Notes on a nanobody against a Bacillus PemK/MazF family toxin

The target is a PemK/MazF family toxin from Bacillus, part of a type II toxin-antitoxin system; the sequence shown may be only one domain of it. Residues are numbered sequentially along each chain.

Target: MAKFNQNRSFFRGEVYFVNFPREPKLGKESSRIMEGPHRAVVLFDSTFPRKTVVVLPITSLYSDKNTTKDTISSDVILKRLEYTNLNGNDAIYNNTITRDSFIKVDQIRSVSRNYLERHVGKILEKDMVKVDLQLINVLSLQETIEEIIEQRVEERLLEIVEQQEIENNQD

Starting nanobody, the first current lead: QVQLAESGGGLVQPGGSLRLSCSASGGTDSIGIMGWYRQAPGKQRELVASINLFDDGSTNYADSVKGRFTISRDNVEKRVYLEMNNLKPEDTAVYYCNALSDSRDYWGQGTQVTVSS

Predicted starting complex, target first:
Amino acid sequence: MAKFNQNRSFFRGEVYFVNFPREPKLGKESSRIMEGPHRAVVLFDSTFPRKTVVVLPITSLYSDKNTTKDTISSDVILKRLEYTNLNGNDAIYNNTITRDSFIKVDQIRSVSRNYLERHVGKILEKDMVKVDLQLINVLSLQETIEEIIEQRVEERLLEIVEQQEIENNQD
Amino acid sequence: QVQLAESGGGLVQPGGSLRLSCSASGGTDSIGIMGWYRQAPGKQRELVASINLFDDGSTNYADSVKGRFTISRDNVEKRVYLEMNNLKPEDTAVYYCNALSDSRDYWGQGTQVTVSS
């Protein structure tokens, strides 16, 4: 009988089962917050100095009635066929999902590390890049990123000018 | 509550064959992957073979069993079979059926497979 390892190391991009708390309905409208048991991807390593972990929930693309669920632009689609038949060190990605699924990047959750149940697998690096891009969008970081890029371009141009001056003074 | 029923283990000579069966019952609609793990004494549990029940039956095999073991499924029920051919002493282990749903996994009680002269 398999036993959950409650005192384990984990790394960004790994997937676990997590049972999210259920919220009571407020009036007649659903909150649409992910609740109950789901796959979830962790966003930082176990070396981060907190007893919590930040996760993003994962859900299947199909409803129980075999119809495609609605998605939004921040969702990251995971293709089942990319998560099977991988060899060697890449076998950790196999069966991370059972069918086409998506990561709900807008539903960032902090949970106790004790809520990480069975390790399921890992998200492919190319899909984690998509998650990173959508985190920038969801958290409204575009302007800050643009400012950083502009500063780095200016610094690089100054480095090029300085290198050219050095070369012109030799010979 | 999902329950797994396993059958088909036993004692066999090297080079022999066995067929394992596992069926899932009780709330199985979201079970998408079934298969077997095995655990020999003093070793970690390892994947042997798995098959997807939602797609066209994509499979995964441990390198040590490729070409000797074949996993298959019953299209009508949540039931899978493992054909084990050309068995070797290193295949001796307890074999556990595993079913993986969108939200959790389920494990069988295990069946002993012993390959010995």

Structures and outcomes alike were computed by a structure prediction model, and none has been checked by experiment.

The first mutant carried L100F, a single substitution in CDR3. In comparison to the current lead, the binder carrying it showed a large predicted loss of affinity for the target. L100 had packed against the target's F17. For F100 the model gave no placement it could trust, so the new contacts are unknown. Phenylalanine is bulkier than leucine, and the likely problem was room. The starting design stayed the lead.

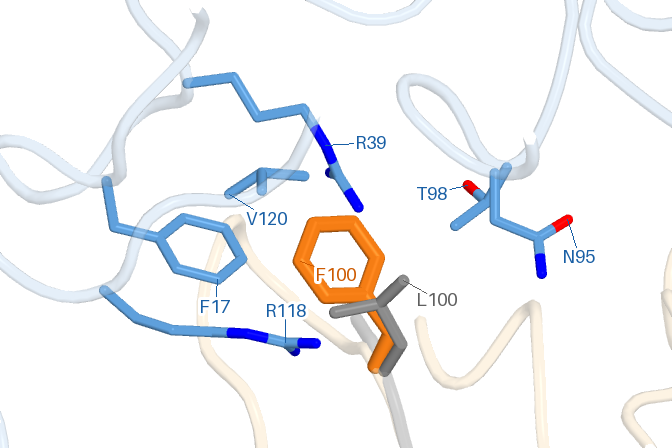
L100F, laid onto the earlier design's pose, with the old side chain in gray, the new one in orange and target residues, including F17, R39 and R118, in blue. Throughout, dashed lines are the polar contacts of just the one model drawn; only those that persist from model to model count as bonds in the text.

The next mutant combined two neighbouring CDR3 substitutions, S101D + D102S. With both applied, contact with the target was predicted to weaken greatly. In the lead, the backbones of S101 and D102 each hydrogen-bonded to the target's R39, while the D102 side chain paired with R99 in a salt bridge and D102 also hydrogen-bonded to T98. The mutant's own contacts could not be read reliably. Serine has no charge to offer R99, which may have been the main cost, though the pair was not separated. The lead did not change.

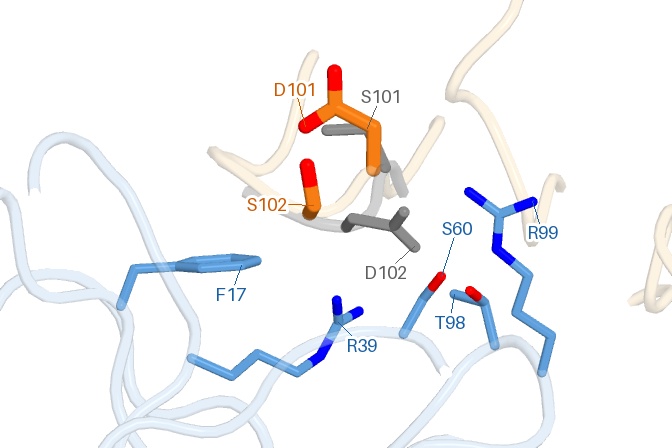
S101D + D102S, laid onto the earlier design's pose, near the target's R39, T98 and R99.

S58I + D102N came next, one substitution in CDR2 and one in CDR3. Swapping them in was predicted to leave a much weaker binder of the target. S58 had hydrogen-bonded to the target's R80 and touched T84; D102 had its salt bridge with R99. No dependable arrangement emerged for either new residue. Asparagine is close to aspartate in size but neutral, so the lost charge is a reasonable suspect. Isoleucine also gave up the hydroxyl at 58, and the two effects cannot be told apart. The starting design was kept.

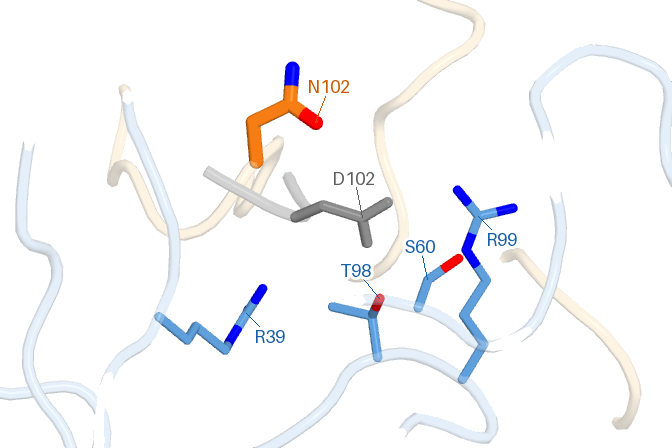
D102N, laid onto the earlier design's pose, near the target's R39, S60, T98 and R99.

The following mutant carried S103D + D105E, both in CDR3. In the model, this pair rendered the binder stickier toward the target, and it became the current lead. Position 103 packed on the target's P37 before and after. At 105 the salt bridge with R118 was retained, and the residue now also packed on F17 and R118. Glutamate is one carbon longer than aspartate, which probably let it cover more of the surface while keeping its charge. The share owed to D103 is unknown.

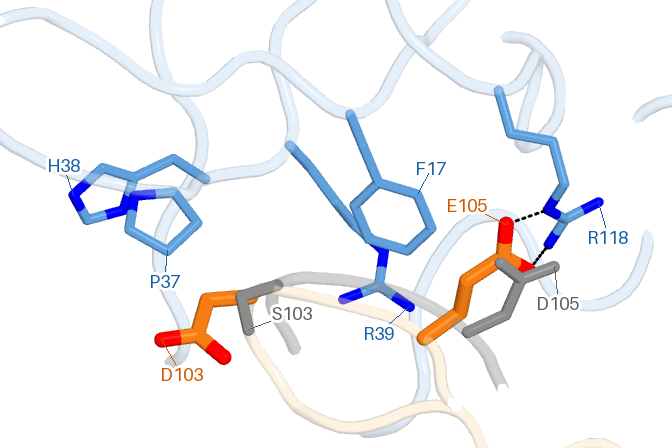
S103D + D105E near the target's F17, P37, H38, R39 and R118.

On that new lead, G32Q in CDR1 was combined with L100W in CDR3. In comparison to the current lead, the binder carrying both showed a large predicted loss of affinity for the target. G32 had made only slight contact with the target's T98, and L100 packed on F17. Neither replacement settled into a position worth trusting. Both are much larger than what they replaced, so crowding is the simplest inference, without saying which was worse. The lead stood.

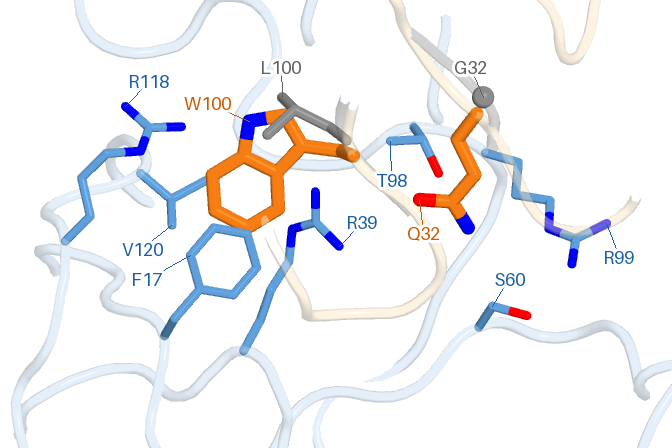
G32Q + L100W, laid onto the earlier design's pose, near target residues including F17, T98 and R118.

The next mutant paired R104M with E105Q, side by side in CDR3. With these applied, contact with the target was predicted to weaken greatly. R104 had only grazed the target's F17 and P37, whereas E105 packed on F17 and R118 and held the salt bridge with R118. The altered contacts remained unclear. Glutamine nearly matches glutamate in size but carries no charge, so losing the pairing with R118 probably hurt; methionine's part is unresolved. The lead was unchanged.

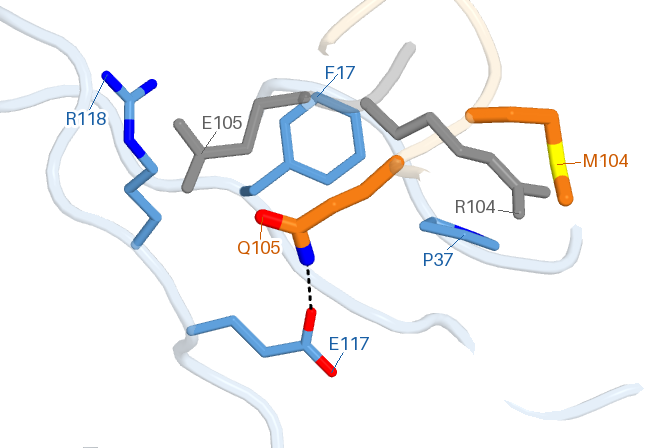
R104M + E105Q near the target's F17, P37, E117 and R118.

L100D + R104G followed, again in CDR3. Swapping them in was predicted to leave a much weaker binder of the target. This result is instructive because the contacts were visible. D100 still packed on the target's F17 and gained salt bridges with R39 and R118, while G104 kept R104's faint touch on F17 and P37. Yet in CDR2, S50 lost its hydrogen bond to N95, N52 its packing on R80, and S58 its hydrogen bond to R80. The new charge pairs apparently did not repay those losses. The lead was retained.

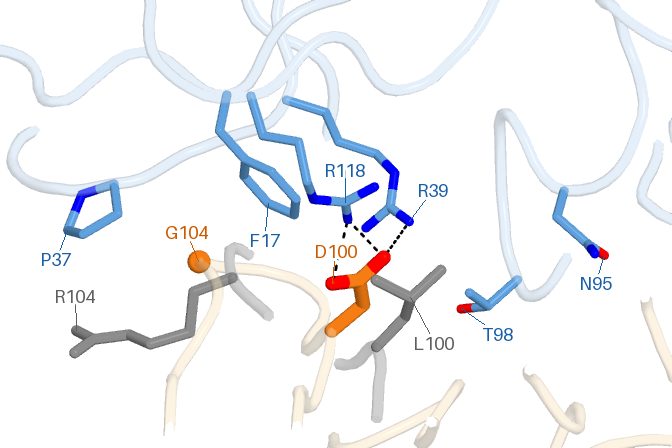
L100D + R104G near target residues including F17, R39 and R118.

Another CDR3 pair was L100R + D102Y. In the model, it rendered the binder far less sticky toward the target. By this stage D102 hydrogen-bonded to the target's S60 and T98, packed on S60, and kept both its backbone hydrogen bond to R39 and its salt bridge with R99. The mutant's placement was too uncertain to list contacts. R100 would bring positive charge towards a surface that already holds R39 and R118, and Y102 removes the negative charge facing R99; either could explain the drop. The lead stayed put.

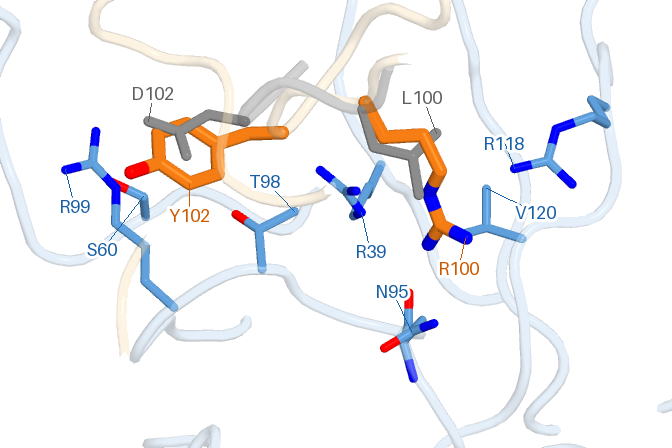
L100R + D102Y, laid onto the earlier design's pose, near target residues including R39, S60, R99 and R118.

Attention then moved to CDR2 with S50Y + D55W. In comparison to the current lead, the binder carrying this pair showed a large predicted loss of affinity for the target. S50 had hydrogen-bonded to the target's N95, and D55 formed a salt bridge with R80. Where the two aromatic rings would go was not resolved. Both are far bulkier than the originals, and tryptophan cannot replace the charge opposite R80. The lead carried on as before.

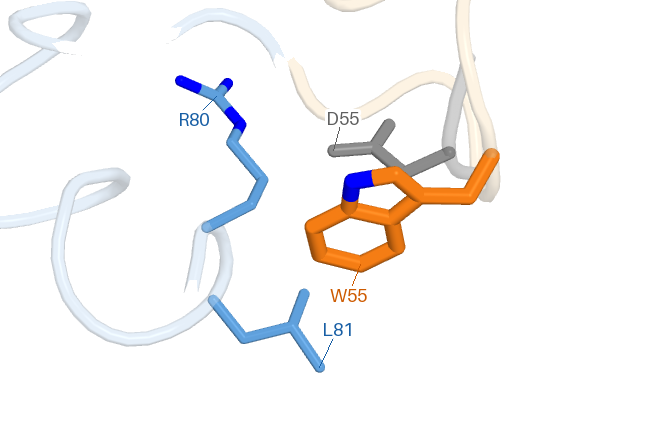
D55W, laid onto the earlier design's pose, near the target's R80 and L81.

D55N + T59N tested the same loop with smaller changes. With them applied, contact with the target was again predicted to weaken greatly. D55 had its salt bridge with the target's R80; T59 had little more than a glancing contact with T84 and N85. No trustworthy new contacts were available. N55 is similar in size to aspartate but neutral, which again points to charge at 55, although T59N was present too. The lead was kept.

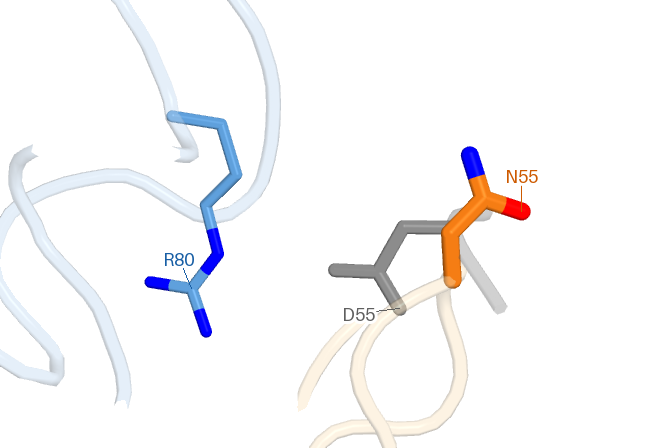
D55N near the target's R80.

The next mutant joined I33L in CDR1 to R104G in CDR3. Swapping them in was predicted to leave a weaker binder of the target, a plain loss rather than a drastic one. L33 still packed on the target's N95 but no longer on T98, and G104 kept only a slight touch on F17. L100 gained packing on R118, but S50 lost its hydrogen bond to N95, and N60 lost both its packing and its hydrogen bond with N94. Leucine branches differently from isoleucine, which may have upset the fit here. The lead remained in place.

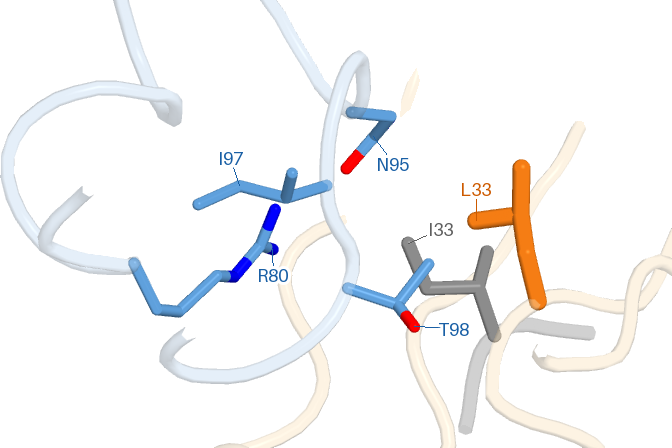
I33L near the target's R80, N95, I97 and T98.

G32D, in CDR1, was tried alone. In the model, it rendered the binder far less sticky toward the target. G32 had contributed just a light touch on the target's T98, and D32 had no reliably predicted position. Glycine has no side chain, so even a modest one may have needed space that was not there. The lead did not move.

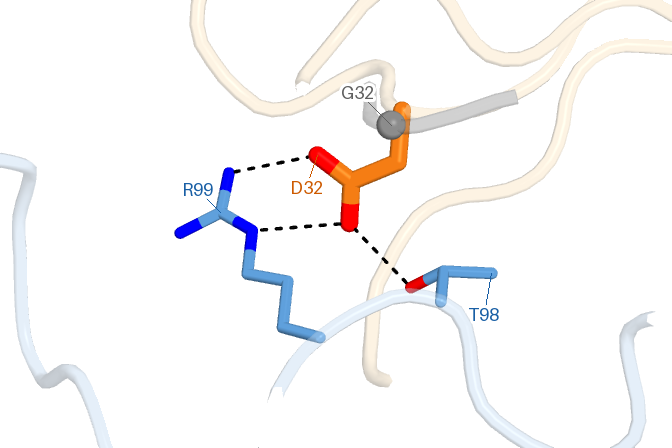
G32D near the target's T98 and R99.

S101G, in CDR3, was also a single substitution. In comparison to the current lead, the binder carrying it showed a predicted gain in affinity for the target, and it became the new lead. The backbone hydrogen bond from position 101 to the target's R39 was the same with glycine. Nearby, D103 gained packing and a backbone-to-backbone hydrogen bond with H38 but lost its packing on P37; D102 lost its hydrogen bond to T98, and N60 its hydrogen bond to N95. This mixed exchange does not clearly explain the gain.

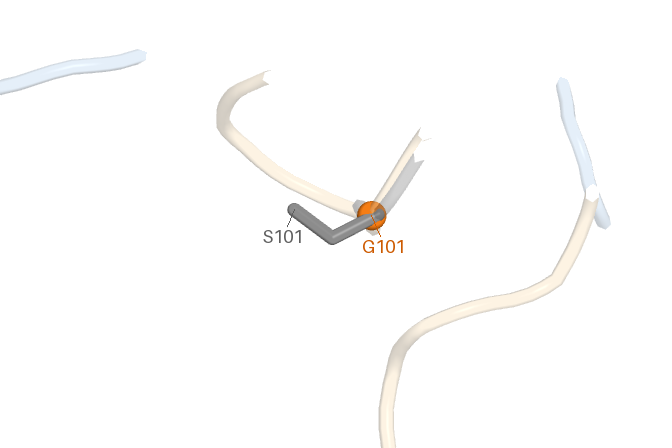
S101G, with no target residue close enough to be drawn.

From there, G101S + D103Y restored serine at 101 and put an aromatic at 103. With both applied, contact with the target was predicted to weaken greatly. S101 kept the backbone hydrogen bond to the target's R39. Y103 packed on P37 but lost D103's hydrogen bonds to H38 and its packing there, and D102 no longer packed on S60. L100 picked up packing on R118. The bulky ring probably sat less well than the small acid, though the return to serine may have contributed. The lead still carried G101 and D103.

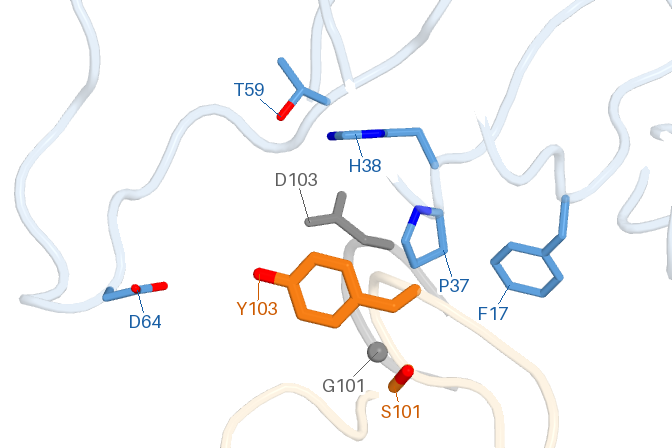
G101S + D103Y near target residues including F17, P37 and H38.

The last mutant carried L100Q + G101D in CDR3. Swapping them in was predicted to leave a stronger binder of the target, and it took over as the lead. Q100 still packed on the target's F17 and added a hydrogen bond to R39. D101 kept the backbone hydrogen bond to R39, D102 regained its hydrogen bond to T98, and D103 packed on P37 again. Glutamine is polar and close to leucine in size, so it could plausibly serve both F17 and R39. How much D101 added is unknown.

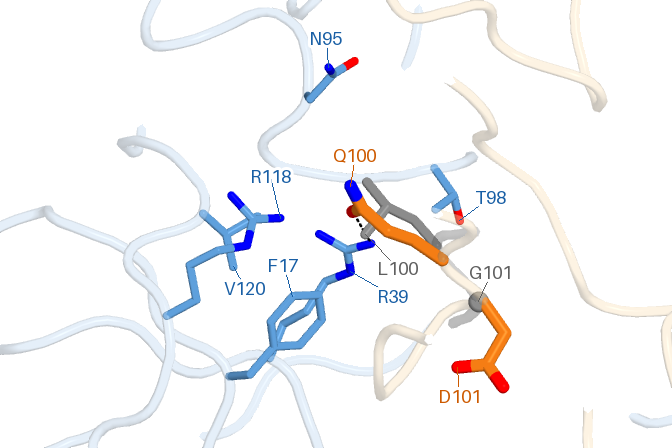
L100Q + G101D near target residues including F17, R39 and R118.

This was the best design overall, predicted to bind far more strongly than the start. It differs by L100Q, S101D, S103D and D105E: QVQLAESGGGLVQPGGSLRLSCSASGGTDSIGIMGWYRQAPGKQRELVASINLFDDGSTNYADSVKGRFTISRDNVEKRVYLEMNNLKPEDTAVYYCNAQDDDREYWGQGTQVTVSS

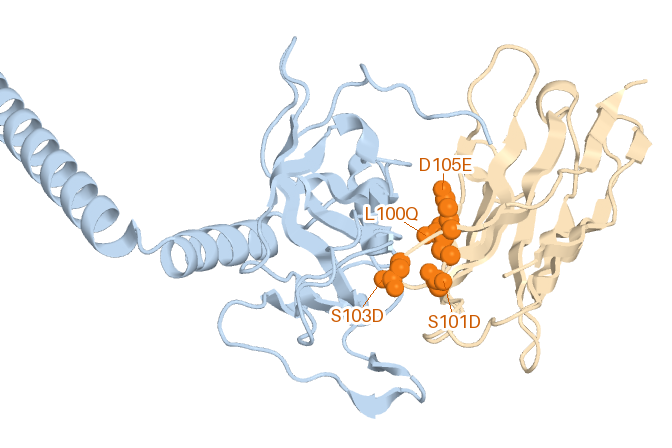
The whole final complex, with the target in pale blue, the binder in pale orange and the side chains that differ from the start as orange spheres.

What the predictions favor against this target is, above all, acidic side chains facing its arginines: D55 towards R80, D102 towards R99, and E105 towards R118. Every neutral replacement tried at these positions came with a large predicted loss, although always alongside a second substitution. More negative charge was not automatically better, since D100 gained two salt bridges in a mutant that still fell far behind.

Position 100 favors a medium-sized side chain that can lie on F17, and glutamine, which also reached R39, was in the best design. Phenylalanine alone did badly there, and tryptophan, aspartate and arginine each failed in company. Position 101 worked through its backbone bond to R39. Glycine helped on its own, and aspartate succeeded later beside Q100 after failing earlier beside S102, so its value seems to depend on its surroundings. At 103, aspartate near P37 and H38 is favored over tyrosine, with the caution that neither was tested alone.

In the other loops, the predictions favor keeping G32 bare, I33 against N95 and T98, and small polar residues at S50 and S58, where the larger replacements appeared only in losing pairs. N52 and N60 were never changed, but their contacts with R80, T98 and N94 are worth preserving. The things to avoid are added bulk at 32 or 100, and loss of negative charge at 55, 102 or 105.